A binder for this archaeal MoaD/ThiS family protein faced a mixed chemical problem. The site combined nonpolar side chains on β-strands with glycine-rich loops and a rim of basic residues, so a partner had to cover a hydrophobic surface while accommodating exposed backbone and charge.

Target sequence: MRVKVSYIHIIAREIGVKEEEVEVEGNMNLKELLGLLTERHGEAFKKYVYDSDKGEVRGYAIITVNGKIIQRRNVEGVKLAEGDRVFFGIGAAGG

Starting 67-residue minibinder: SNLSPAERRDELRQFIEWLVQIIRNQGGNPSPRTRRLIRSEMRFFYRELGLTDDEKREIDRAVEAAQ

Backbone model:
């Protein structure tokens, strides 16, 4: 299945891509997507979004799926579907 | 950090689409917390891209129309 991933300008500039389609397993959850994107983009993604060493989303990261704001502690509970739009942003108020 | 005009339009479009999706996900009636988040993100985006008054108005109109 395919999901569309988009990044706010600050993140996109360091990652080198603004939007991308990501092929994922049909039963993948959002936390697994975070791991995949960490492998793909390395330190740039880790810096803004996902502390892979601790398995935690950064406190200042904002994640939405189809416009729904996802709480950081709930990423394992978010199942991805074909055509889902995942957006990574930065919250000025610390998430 | 210096975007071409076309890149600048793409950033603006993407940001508007994102804010509108957030608003519509709450039925066009975002909670007070979500409204504060949207305003905070708009101010942040304005500063990062140095938006013109016309660009700011475009975002404001799109946010209002989604509500």
């Amino acid at each position: 299945m395919r999901v569309k991933v988009s990044y706010i300008h600050i993140i996109a500039r360091e990652i080198g891509v603004k939007e991308e389609e990501v092929e994922v397993e049909g039963n993948m959850n959002l936390k697994e997507l975070l791991g995949l994107l960490t492998e793909r983009h390395g330190e740039a993604f880790k810096k803004y979004v996902y502390d892979s060493d601790k398995g935690e989303v950064r406190g200042y990261a904002i994640i939405t799926v189809n416009g729904k704001i996802i709480q950081r502690r709930n990423v394992e509970g978010v199942k991805l579907a074909e055509g889902d739009r995942v957006f990574f942003g930065i919250g000025a108020a610390g998430g | 950090s210096n975007l071409s005009p076309a890149e600048r339009r793409d950033e603006l479009r993407q940001f508007i689409e994102w804010l509108v999706q957030i608003i519509r996900n709450q039925g066009g009636n975002p909670s007070p917390r979500t409204r504060r988040l949207i305003r905070s993100e708009m101010r942040f985006f304005y500063r990062e891209l140095g938006l013109t008054d016309d660009e700011k108005r475009e975002i404001d109109r799109a946010v209002e129309a989604a509500q």

All structures and effects on binding were computed rather than measured. In the starting model, the binder's first and second helices lay against the site. Each variant was made from the running best, initially the starting design, and compared with it.

## Variant 1: W18Y

Binder W18, in the first helix, rested on target I62, T64 and F87 and hydrogen-bonded to T64. In the W18Y variant, the predicted interaction with the target was greatly weakened. The binder could not be placed reliably, leaving the new contacts unknown. Tyrosine probably could not reproduce the breadth and hydrogen-bond geometry of the indole ring.

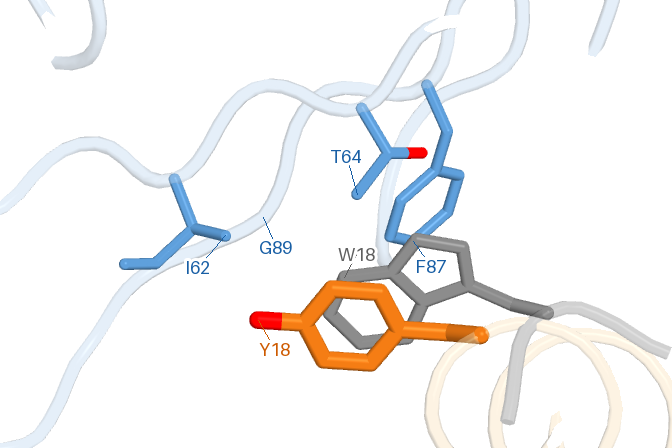
W18Y beside target I62, T64, F87 and G89, with the old side chain in gray, the new one in orange and target residues in blue. The close-ups each come from a single predicted structure, whose polar contacts are dashed; the description keeps to bonds found in a majority of the models.

## Variant 2: E11D

Binder E11, in the first helix, touched target H9 and formed a salt bridge with target K18. When the binder underwent E11D, its complex was predicted to form more readily, and this became the running best. D11 retained both partners and added a salt bridge to target R13. Elsewhere, binder Q14 gained a hydrogen bond to the backbone of target Y7 and binder W18 reached target G89, while binder L3 left target H9. The shorter acid may have let the helix settle differently in this particular design.

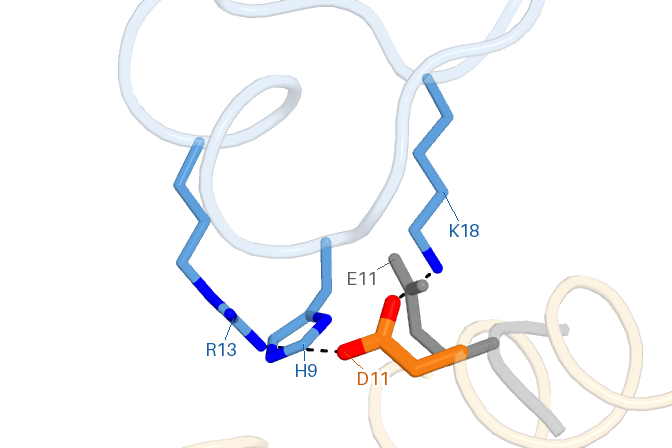
E11D with target H9, R13 and K18.

## Variant 3: D10L/N25I/R43E

In the first helix, binder D10 paired with target K18, and binder N25 lay against target G67 and K68. Binder R43, in the second, only grazed target G95. In the presence of D10L/N25I/R43E, modelled binding appeared sharply diminished. No dependable placement emerged. Losing a salt bridge or setting a nonpolar group against loop backbone could have contributed, but the edits could not be separated.

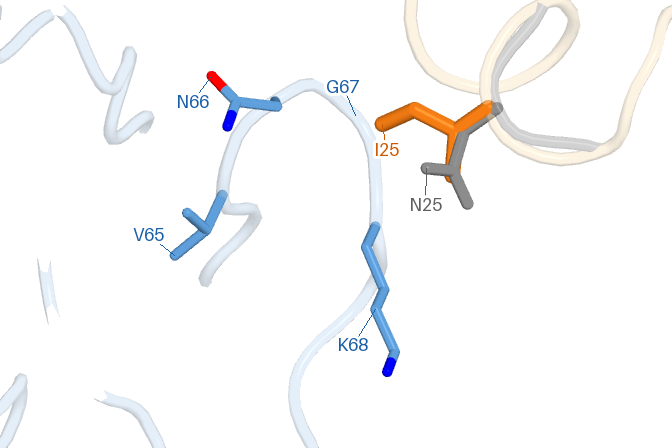
N25I laid onto the earlier design's pose, with target V65, N66, G67 and K68.

## Variant 4: I22T/N25T/F45D

Binder I22, in the first helix, contacted target T64 and G67, beside binder N25 on target G67 and K68. Binder F45, in the second helix, met target H9. For the binder carrying I22T/N25T/F45D, predicted association was strongly disfavored relative to the running best. The arrangement of the complex was uncertain, though exchanging hydrophobic side chains for polar ones on both helices plausibly made burial more costly.

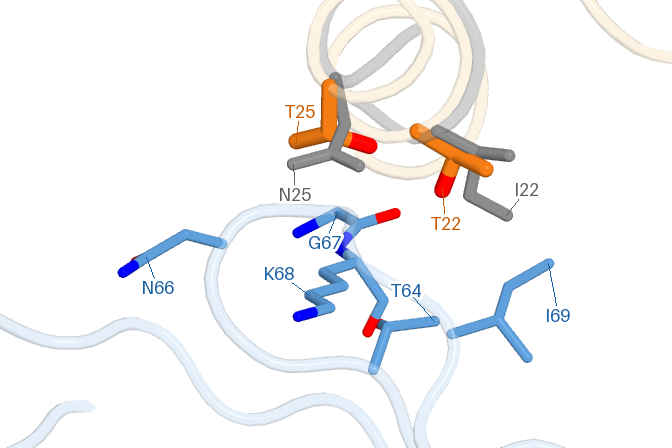
I22T/N25T laid onto the earlier design's pose, with target T64, N66, G67, K68 and I69.

## Variant 5: W18F

Binder W18 now spanned target I62, T64, F87 and G89, still hydrogen-bonded to T64. In the W18F variant, the computed interaction was much weaker. F18 retained only target F87. The smaller ring, which lacks a hydrogen-bond donor, apparently could not bridge the strands, suggesting that aromatic character alone was insufficient.

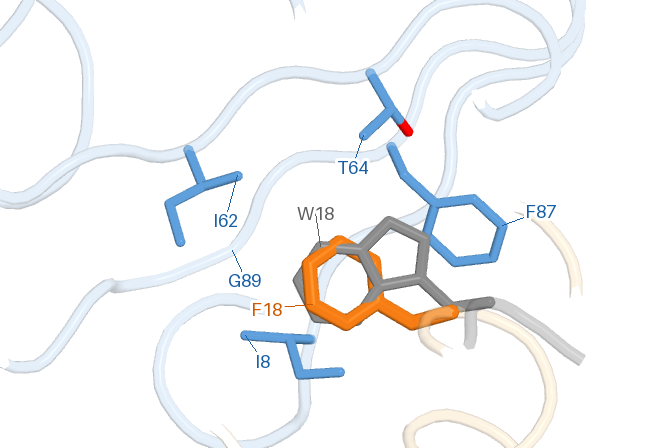
W18F among target I8, I62, T64, F87 and G89.

## Variant 6: W18Q/S40Y/E41V

Binder W18 lay across the target's strands. In the second helix, binder S40 skimmed target A92 and G95, while binder E41 touched target I62 and hydrogen-bonded to the backbone of target A92. After W18Q/S40Y/E41V, the complex was expected to form less readily. The binder adopted a different pose, with Q18 on target I62, Y40 on target G59 and Y60, and V41 on target Y60, G91 and A92. Loss of the indole was a plausible contributor, although it was not isolated here.

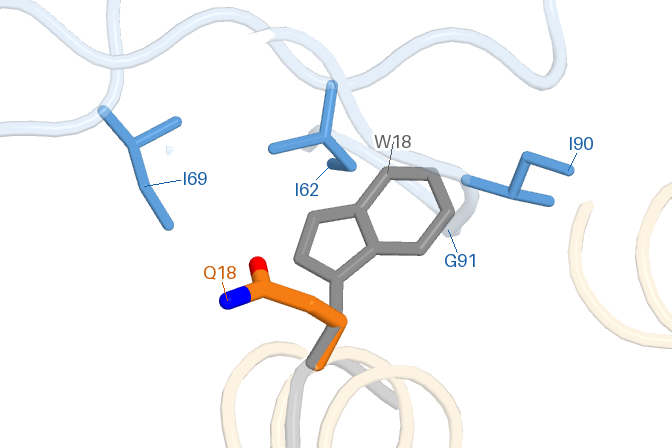
W18Q with target I62, I69, I90 and G91, the old binder laid onto the new pose.

## Variant 7: E41Y

Binder E41, with its contact to target I62 and hydrogen bond to target A92, was next changed alone. In the presence of E41Y, predicted binding appeared essentially unaffected, and the edit was not kept. Y41 still met target I62 but lacked the hydrogen bond. Other contacts shifted, with binder Q14 moving from target F87 to I8 and binder F44 from target I10 to G91. Gains and losses seemed to balance, implying that an acid was dispensable here.

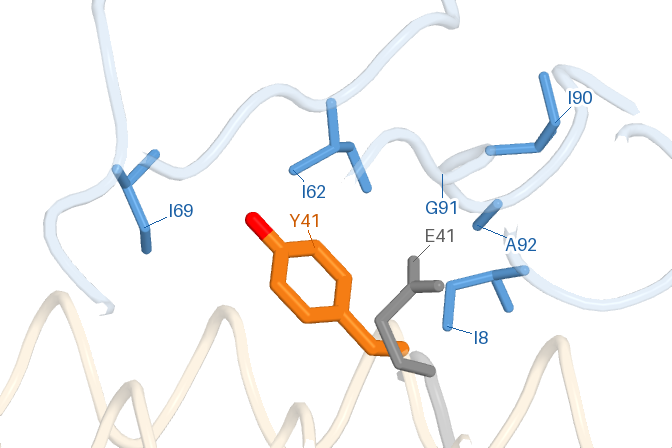
E41Y with target I8, I62, I69, I90, G91 and A92.

## Variant 8: L3E

Binder L3, in the N-terminal loop, leaned against target R13. For the binder carrying L3E, computed association was on par with the running best, which was retained. E3 formed a salt bridge with target R13, while binder D10 lost its packing against target K18. An ion pair on a peripheral loop may have done little more than repay the cost of displacing water.

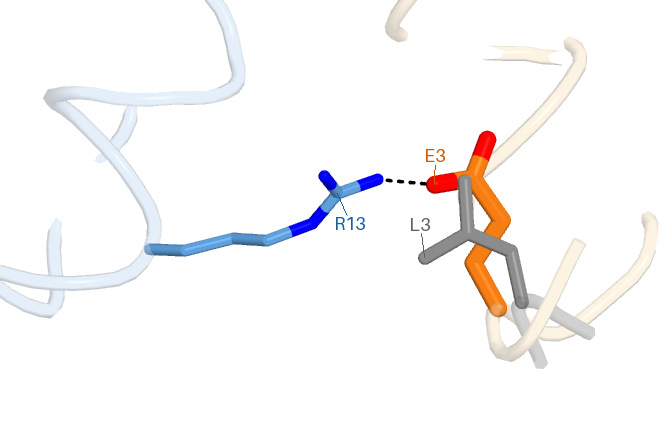
L3E beside target R13.

## Variant 9: I22Y

Binder I22 sat against target T64 and G67. In the I22Y variant, the modelled interaction was weakened. The binder took up another pose, in which Y22 contacted target A93. The space beside the target's G67 loop probably suited a compact aliphatic group better than a long aromatic one.

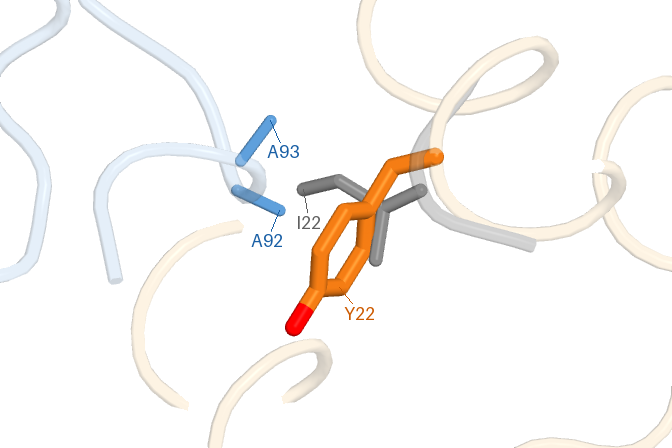
I22Y with target A92 and A93, the old binder laid onto the new pose.

## Variant 10: L3K/I22V/F44L

Binder L3 touched target R13, binder I22 met target T64 and G67, and binder F44, in the second helix, covered target I10 and A92. When the binder underwent L3K/I22V/F44L, the complex was predicted to form far less readily. In an altered pose, K3 paired with target E19, V22 only brushed target I62, I90 and G91, and L44 met target H9. Repulsion from target R13 and reduced hydrophobic bulk were both possible causes.

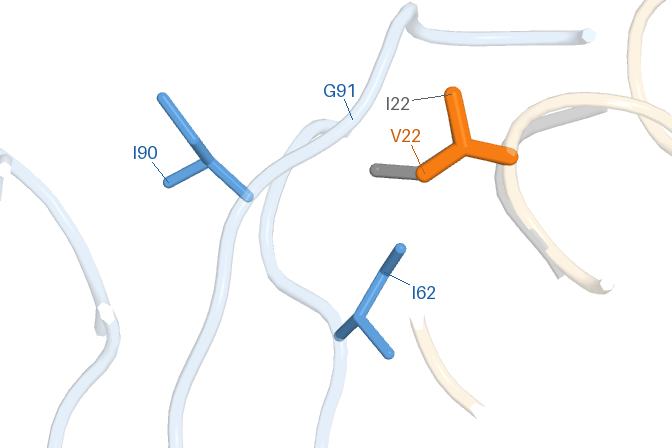
I22V with target I62, I90 and G91, the old binder laid onto the new pose.

## Variant 11: Q21E

Binder Q21, in the first helix, made only marginal contact with target N66, G67 and R85. In the presence of Q21E, computed binding appeared enhanced, and the edit joined E11D in the running best. E21 settled against target N66 and G67 and formed a salt bridge with target R85. Because glutamate and glutamine are similar in size, the benefit most likely came from complementary charge.

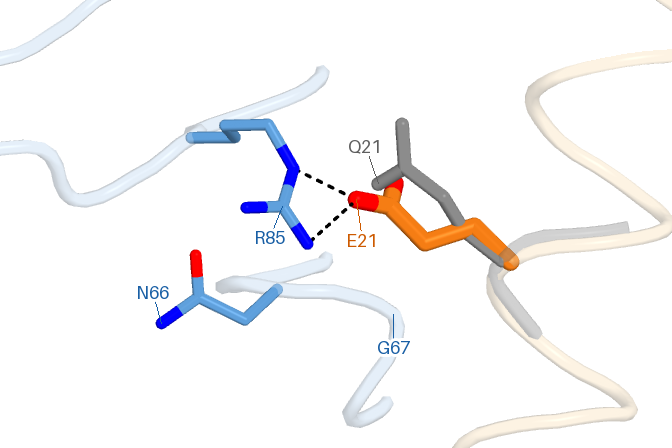
Q21E with target N66, G67 and R85.

## Variant 12: D11E

In this running best, binder D11 touched target H9 and paired with target K18. For the binder carrying the reversion D11E, predicted association was on par with the running best, so D11 stayed. E11 kept those contacts and hydrogen-bonded to target H9, while binder F45 and E48 lost contact with target H9 and I10, respectively. The earlier advantage of aspartate thus seemed to depend on context, perhaps because its bridge to target R13 was already absent here.

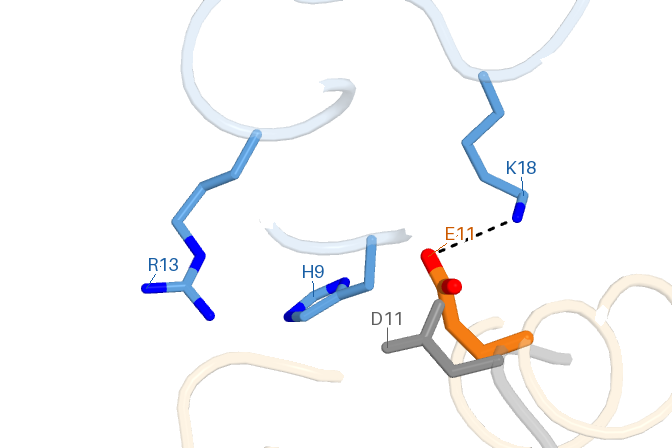
D11E with target H9, R13 and K18.

## Variant 13: D11Y/Q14E/E21S

Binder D11 and E21 formed salt bridges with target K18 and R85, respectively. Between them, binder Q14 touched target K18 and F87 and hydrogen-bonded to the backbone of target Y7. In the D11Y/Q14E/E21S variant, the predicted interaction was severely weakened. No trustworthy pose was obtained. Removing the bridging acids together with the amide donor probably stripped the first helix of polar anchoring, though each edit's share was unknown.

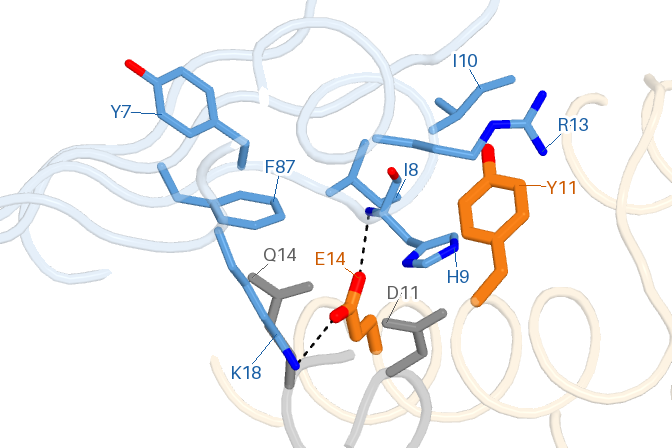
D11Y/Q14E with target Y7, I8, H9, I10, R13, K18 and F87.

## Variant 14: N25D

Binder N25 lay on target G67 and K68 and hydrogen-bonded to the backbone of target N66. After N25D, the complex was expected to form about as readily, and the edit was set aside. D25 kept the packing but lost the hydrogen bond, and binder I22 lost contact with target G67. No salt bridge to target K68 appeared, so the preserved shape may have mattered more than charge.

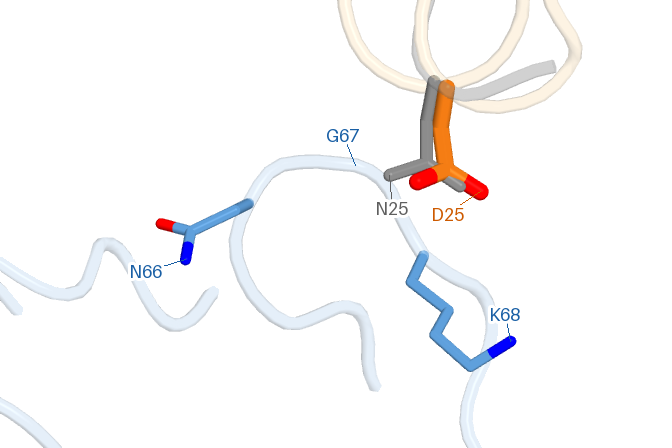
N25D beside target N66, G67 and K68.

## Variant 15: W18D

Binder W18 still covered target I62, T64, F87 and G89 and hydrogen-bonded to T64. In the presence of W18D, modelled binding appeared greatly diminished. The binder's position could not be established. A small carboxylate presumably left the nonpolar patch uncovered and was itself costly to bury.

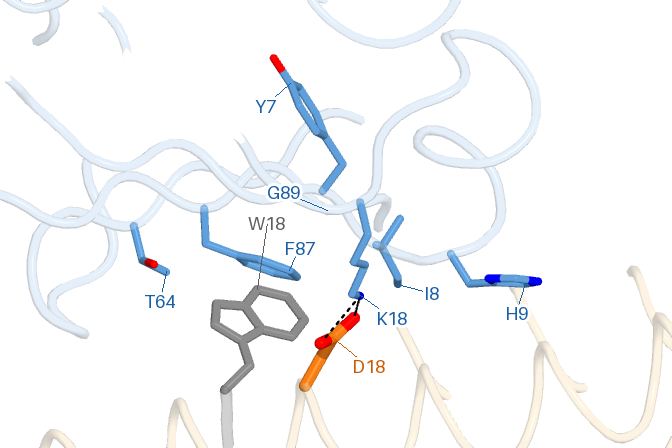
W18D with target Y7, I8, H9, K18, T64, F87 and G89.

## Variant 16: D10A/L37I/E41M

Binder D10 paired with target K18. In the second helix, binder L37 touched target I62 and I69, and binder E41 met target I62 and hydrogen-bonded to the backbone of target A92. For the binder carrying D10A/L37I/E41M, predicted association was favored over the running best, and all three edits were kept. A10 scarcely reached target K18, I37 retained target I69, and M41 lay on target I62. Binder Q14 and W18 both gained contact with target I8, and Q14 left target F87 and hydrogen-bonded to the backbone of target K18. Methionine may have suited the nonpolar surface, and alanine may have made room near target K18, but no single edit could be credited.

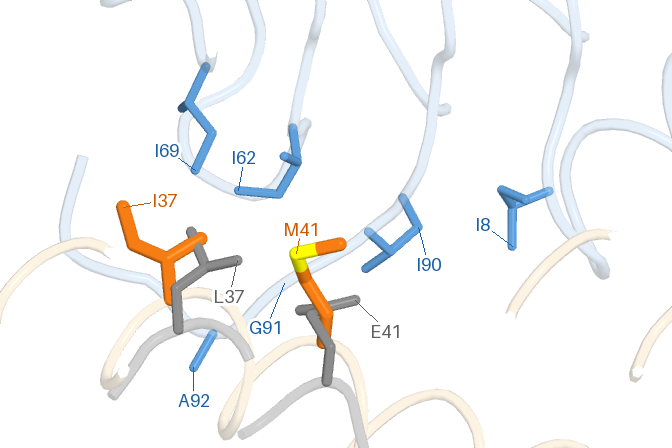
L37I/E41M with target I8, I62, I69, I90, G91 and A92.

## The resulting design

The best design overall carried D10A/E11D/Q21E/L37I/E41M. It was predicted to bind far better than the starting design, and its interface was modelled with confidence.

Final sequence: SNLSPAERRADLRQFIEWLVEIIRNQGGNPSPRTRRIIRSMMRFFYRELGLTDDEKREIDRAVEAAQ

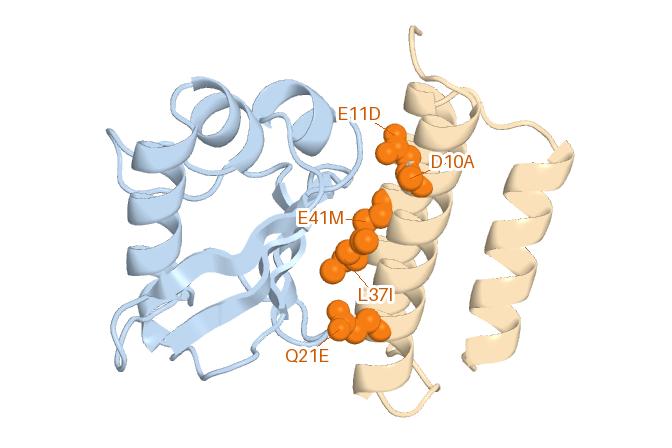
The whole final complex, with the target in pale blue, the binder in pale orange and the side chains that differ from the start as orange spheres.

Above all, the predictions favored tryptophan at binder position 18, covering target I8, I62, F87 and G89 and hydrogen-bonding to target T64. Along the same helix, they favored glutamate at 21 for target R85, an acid at 11 for target K18, and a compact isoleucine at 22. Either asparagine or aspartate served at 25. Glutamine at 14 bonded to the target's backbone, although it was never edited alone.

On the second helix, the favored design placed aliphatic side chains at 37 and 41 against target I69 and I62, and phenylalanines at 44 and 45 against target I90, I8 and H9. These preferences rested on combined edits and were less certain. An added salt bridge from the binder's N-terminal loop brought no predicted gain. The predictions argued against replacing binder W18, even with another aromatic residue, against a bulky ring at 22, and against removing the first helix's polar anchors together.